A tryptophan on a β-strand, flanked by hydrophobic patches and acidic side chains, marks this site on the [ribosomal protein bS18]-alanine N-acetyltransferase of an unclassified Zixibacteria organism. A 91-residue minibinder was edited against it. All structures and outcomes here were computed rather than measured, so every statement about binding rests on a predicted interface.

Target sequence: MPDLVEKLTIKNMQPEDVDEVVAIEKQSFSDPWSKENFLAELDLPFSWVWVAKIKNQLTGYCCCWEIEGELQIANLAVHPKFRNQELGRKILQEILNRACQRKVKKVTLEVRESNQFGLKLYYAFGFTEIGRRKRYYQKPVEDGLILAKILE

Starting binder sequence: DEEEEAVLAAARLVIKTLRALAIFLQSPDKRGFTPDFMKRVGRRLKKGVRKYGSRVLTDELLDAMDRFEEVLDPAQRAAFEELFDYVRANA

Initially, the binder's first helix lay along the target's E36, A40 and D43 to F46. A loop followed, in which binder R31 formed a salt bridge with target E25 and binder F33 rested on that tryptophan, W65. The second helix covered the target's W65, I67 and Q72.

The first trial was V41M, in the binder's second helix. In this variant, predicted recognition of the target was intact. Methionine touched the target's F46 and I67 just as valine had, while binder R40 lost its salt bridge to target E68. The longer side chain found no new partner, and the starting design was retained.

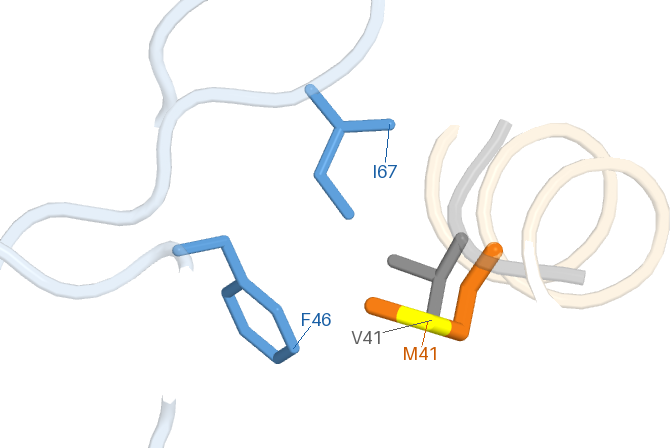
V41M beside target F46 and I67, with the old side chain gray, the new one orange and target residues blue. These views use one predicted model apiece and draw its polar contacts as dashes; the discussion ignores those that don't recur across predictions.

G32E, in the binder's loop, gave a design predicted to bind on par with the best design so far. Glycine's backbone had hydrogen-bonded to target Q72, and glutamate's bonded to target Y136 instead. The new carboxylate gained no salt bridge, and the edit was set aside.

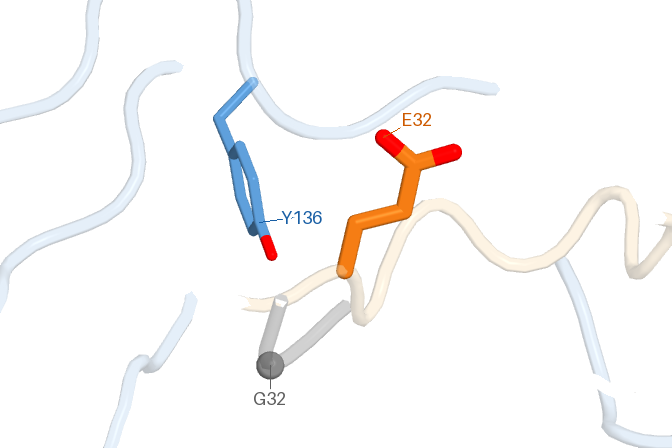
G32E near target Y136, with the old binder superimposed on the new pose.

The computed effect of F37M on binding was neutral. In the second helix, phenylalanine had lain against the target's W65, I67 and Q72; methionine kept I67 and Q72 but left W65. The aromatic ring was apparently dispensable, although methionine offered no advantage and was not kept.

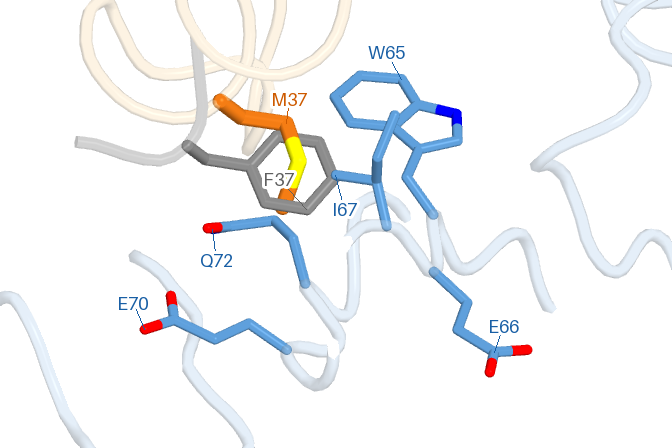
F37M among target W65, E66, I67, E70 and Q72.

In the D29S variant, modelled recognition of the target was far better. The binder's loop aspartate had sat close to target D31, placing negative charges together. Serine instead hydrogen-bonded to the backbone of that residue, and binder R31 gained a salt bridge and a hydrogen bond to it. Removing the repulsion probably let the loop settle against this acidic surface. D29S was carried forward.

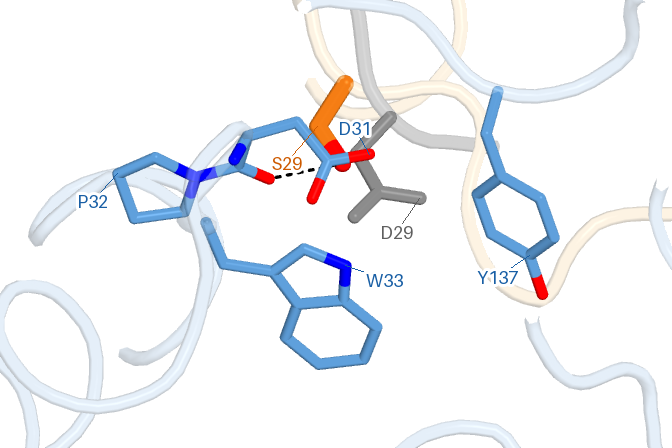
D29S with target D31, P32, W33 and Y137.

R31I+P35I made for a likely poorer binder than the best design so far. Binder R31 had paired with the target's E25 and D31 and lain against its F29, W33 and Y137. Isoleucine retained W33 and made a backbone hydrogen bond to target Y136, while binder K30 took over the bridge to E25. Position 35, in the second helix, had no steady contact before or after. Losing arginine is the plausible cause, but the edits were not separated, and neither was kept.

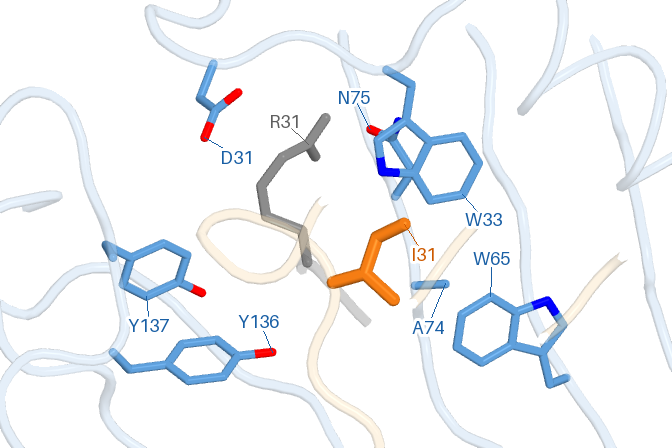
R31I amid target D31, W33, W65, A74, N75, Y136 and Y137.

The predicted effect of F37Q on binding, judged against the D29S design, was an improvement. Phenylalanine had been touching the target's F46, W65 and I67. Glutamine stayed against W65 and hydrogen-bonded to target Q72. Since methionine had merely matched phenylalanine earlier, the gain probably came from the amide, which can both donate and accept hydrogen bonds. F37Q joined D29S.

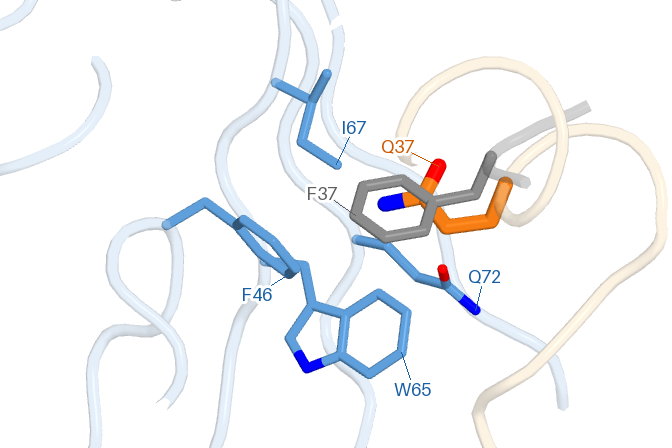
F37Q next to target F46, W65, I67 and Q72.

In the F33L variant, predicted recognition was far poorer. Leucine still touched target W65, but the binder shifted: its F24 and R31 lost contacts with target W33, and R31 also left target Y137. A flat ring at this loop position may seat the binder in a way that a branched aliphatic side chain cannot. The edit was discarded.

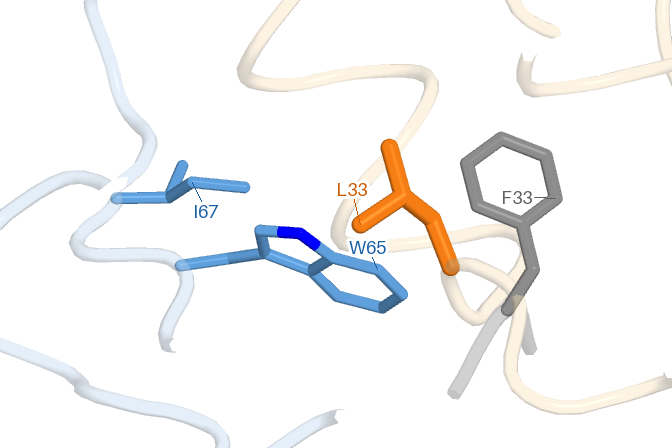
F33L beside target W65 and I67.

T17M, in the first helix, yielded what was likely a far poorer binder than the best design so far. Threonine had rested on target P45. With methionine, the complex could not be modelled reliably, so there were no new contacts to interpret. Crowding by the longer side chain is only a possibility. Threonine stayed.

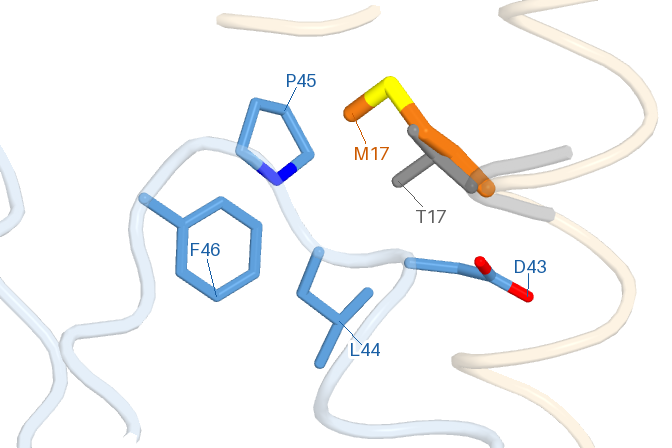
T17M near target D43, L44, P45 and F46.

The computed effect of R31Y+F33T on binding was a large reduction. Tyrosine at binder position 31 lay against target W33, replacing none of arginine's salt bridges or hydrogen bonds. Threonine at position 33 still reached target W65, and binder S29 lost its bond to target D31. Either the missing charge or the missing ring could have been responsible, and both edits were dropped.

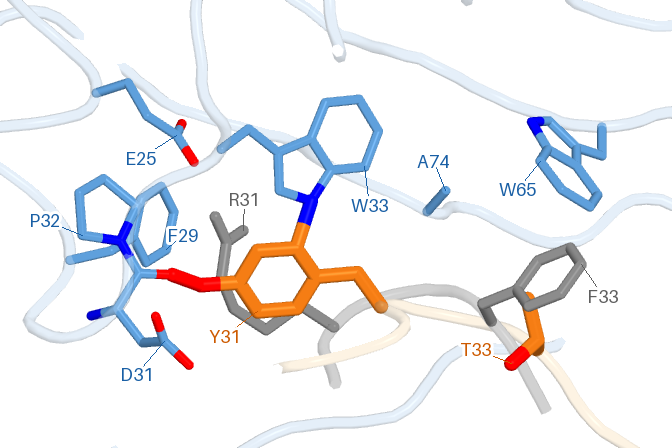
R31Y+F33T with target E25, F29, D31, P32, W33, W65 and A74.

In the F24V+F33Y variant, recognition of the target was predicted to be better. In the first helix, F24 had touched the target's W33, N37, E41 and W65, whereas valine touched only E41. Tyrosine at binder position 33 kept a ring against W65 and added a hydrogen bond to target E41. The smaller valine may have made room for the hydroxyl, although neither edit was tested alone. Both were carried forward.

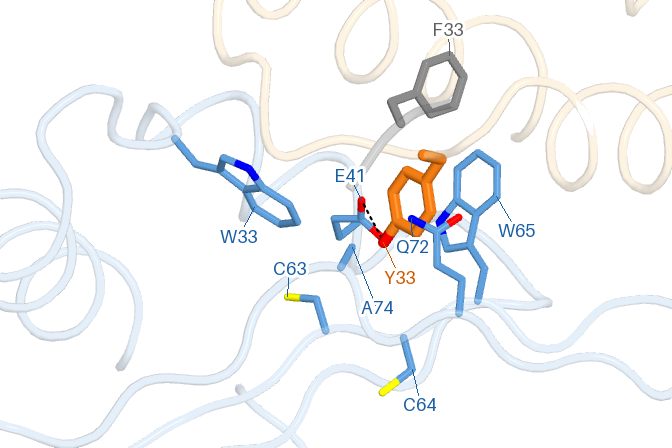
F33Y among target W33, E41, C63, C64, W65, Q72 and A74.

K39R gave a binder expected to be on par with the best design so far. Neither lysine nor arginine at this second-helix position made steady contact with the target, and the charge was unchanged. The edit was not adopted.

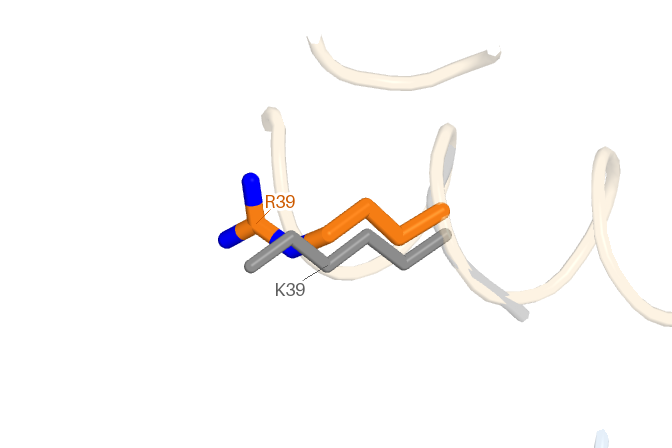
K39R, with no target residue close enough to be drawn.

The modelled effect of R31K on binding was a reduction. Arginine had formed salt bridges with the target's E25 and D31, along with hydrogen bonds involving its D31, W33 and N75. Lysine only brushed target Y137. Positive charge alone was evidently insufficient, probably because arginine's broad guanidinium group can engage several partners at once. Arginine was retained.

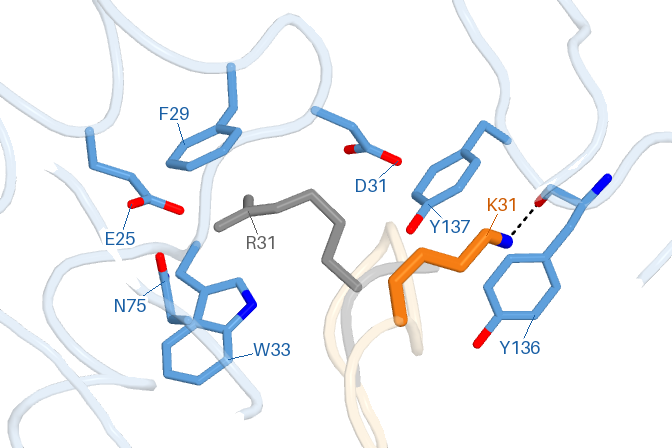
R31K with target E25, F29, D31, W33, N75, Y136 and Y137.

In the S27Y+R31W variant, computed recognition was far poorer. Binder S27, in the loop, had hydrogen-bonded to target N37; tyrosine instead bonded to the backbone of target P32 and lay on target W33. Tryptophan at position 31 offered only a backbone hydrogen bond to target Y136 in place of arginine's network. The result fitted the other arginine replacements, though S27Y may have contributed. Neither edit was kept.

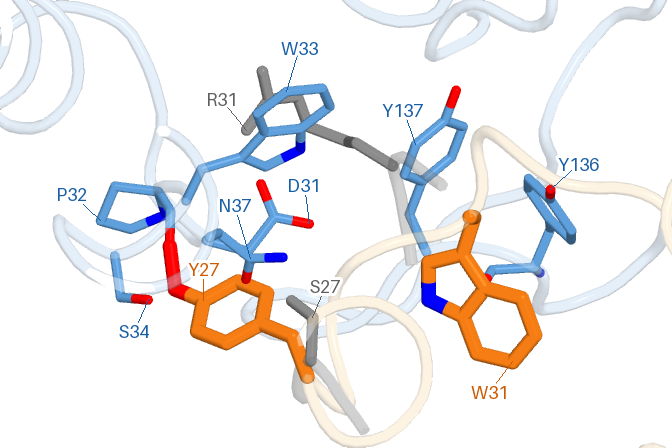
S27Y+R31W near target D31, P32, W33, S34, N37, Y136 and Y137.

K16R+G32K produced a likely better binder than the best design so far. In the first helix, arginine still touched target D43 but lacked the salt bridge lysine had made. At position 32, lysine preserved glycine's backbone hydrogen bond to target Q72. Nearby, binder S29 and K30 gained hydrogen bonds to target D31. A better-seated loop or added positive charge near an acidic surface might account for the gain, but the edited residues' own contacts did not explain it. The pair was carried forward.

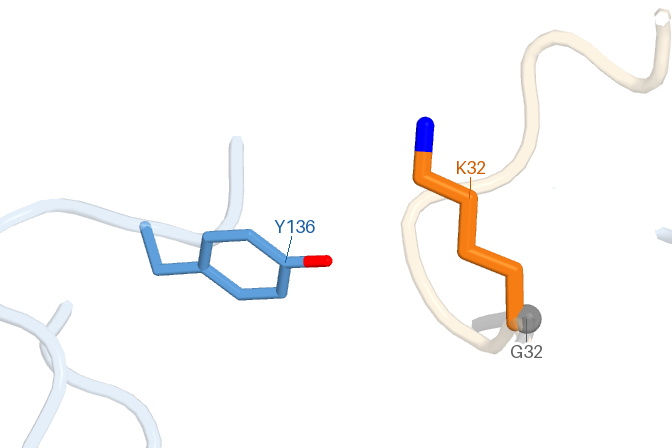
G32K beside target Y136.

The predicted effect of R31K on binding, now judged against the design carrying K16R+G32K, was a large reduction. Lysine turned to the target's A74, Y136 and the backbone of I73, abandoning arginine's salt bridges with E25 and D31. Binder S29 also lost its hold on target D31, and new contacts from binder K30 evidently did not compensate. The edit was rejected.

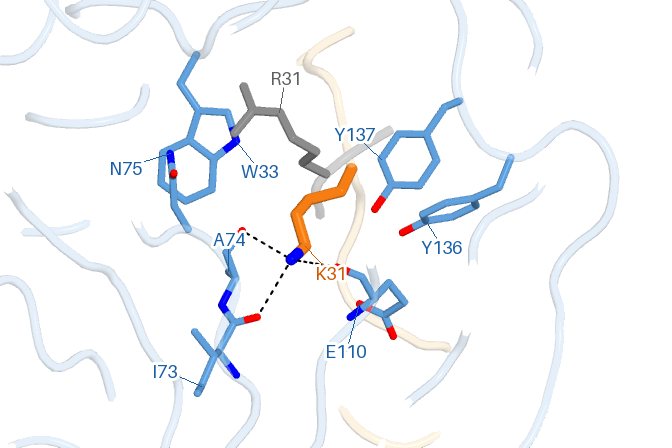
R31K among target W33, I73, A74, N75, E110, Y136 and Y137.

The best design overall carried K16R+F24V+D29S+G32K+F33Y+F37Q. Its interface was modelled with confidence, and it was predicted to bind far better than the starting design.

Final binder sequence: DEEEEAVLAAARLVIRTLRALAIVLQSPSKRKYTPDQMKRVGRRLKKGVRKYGSRVLTDELLDAMDRFEEVLDPAQRAAFEELFDYVRANA

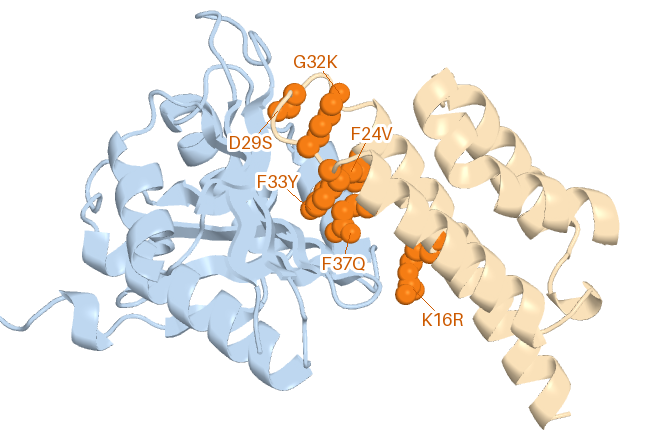
The final complex, with the target pale blue, the binder pale orange and side chains that differ from the start shown as orange spheres.

Against this target, the predictions favored a binder loop matched to the acidic E25 and D31: arginine at binder position 31 and a small, neutral hydrogen-bonding residue at 29. Around target W65, they favored an aromatic ring at binder position 33, with tyrosine reaching target E41 when paired with valine at 24, and glutamine at 37 beside target Q72. Threonine at 17 and valine at 41 sufficed for the hydrophobic patch formed by the target's P45, F46 and I67. Arginine at 16 and lysine at 32 were favored as a pair. The changes to avoid, on these predictions, were a negative charge at 29, methionine at 17, loss of the ring at 33, and replacement of arginine at 31, even by lysine.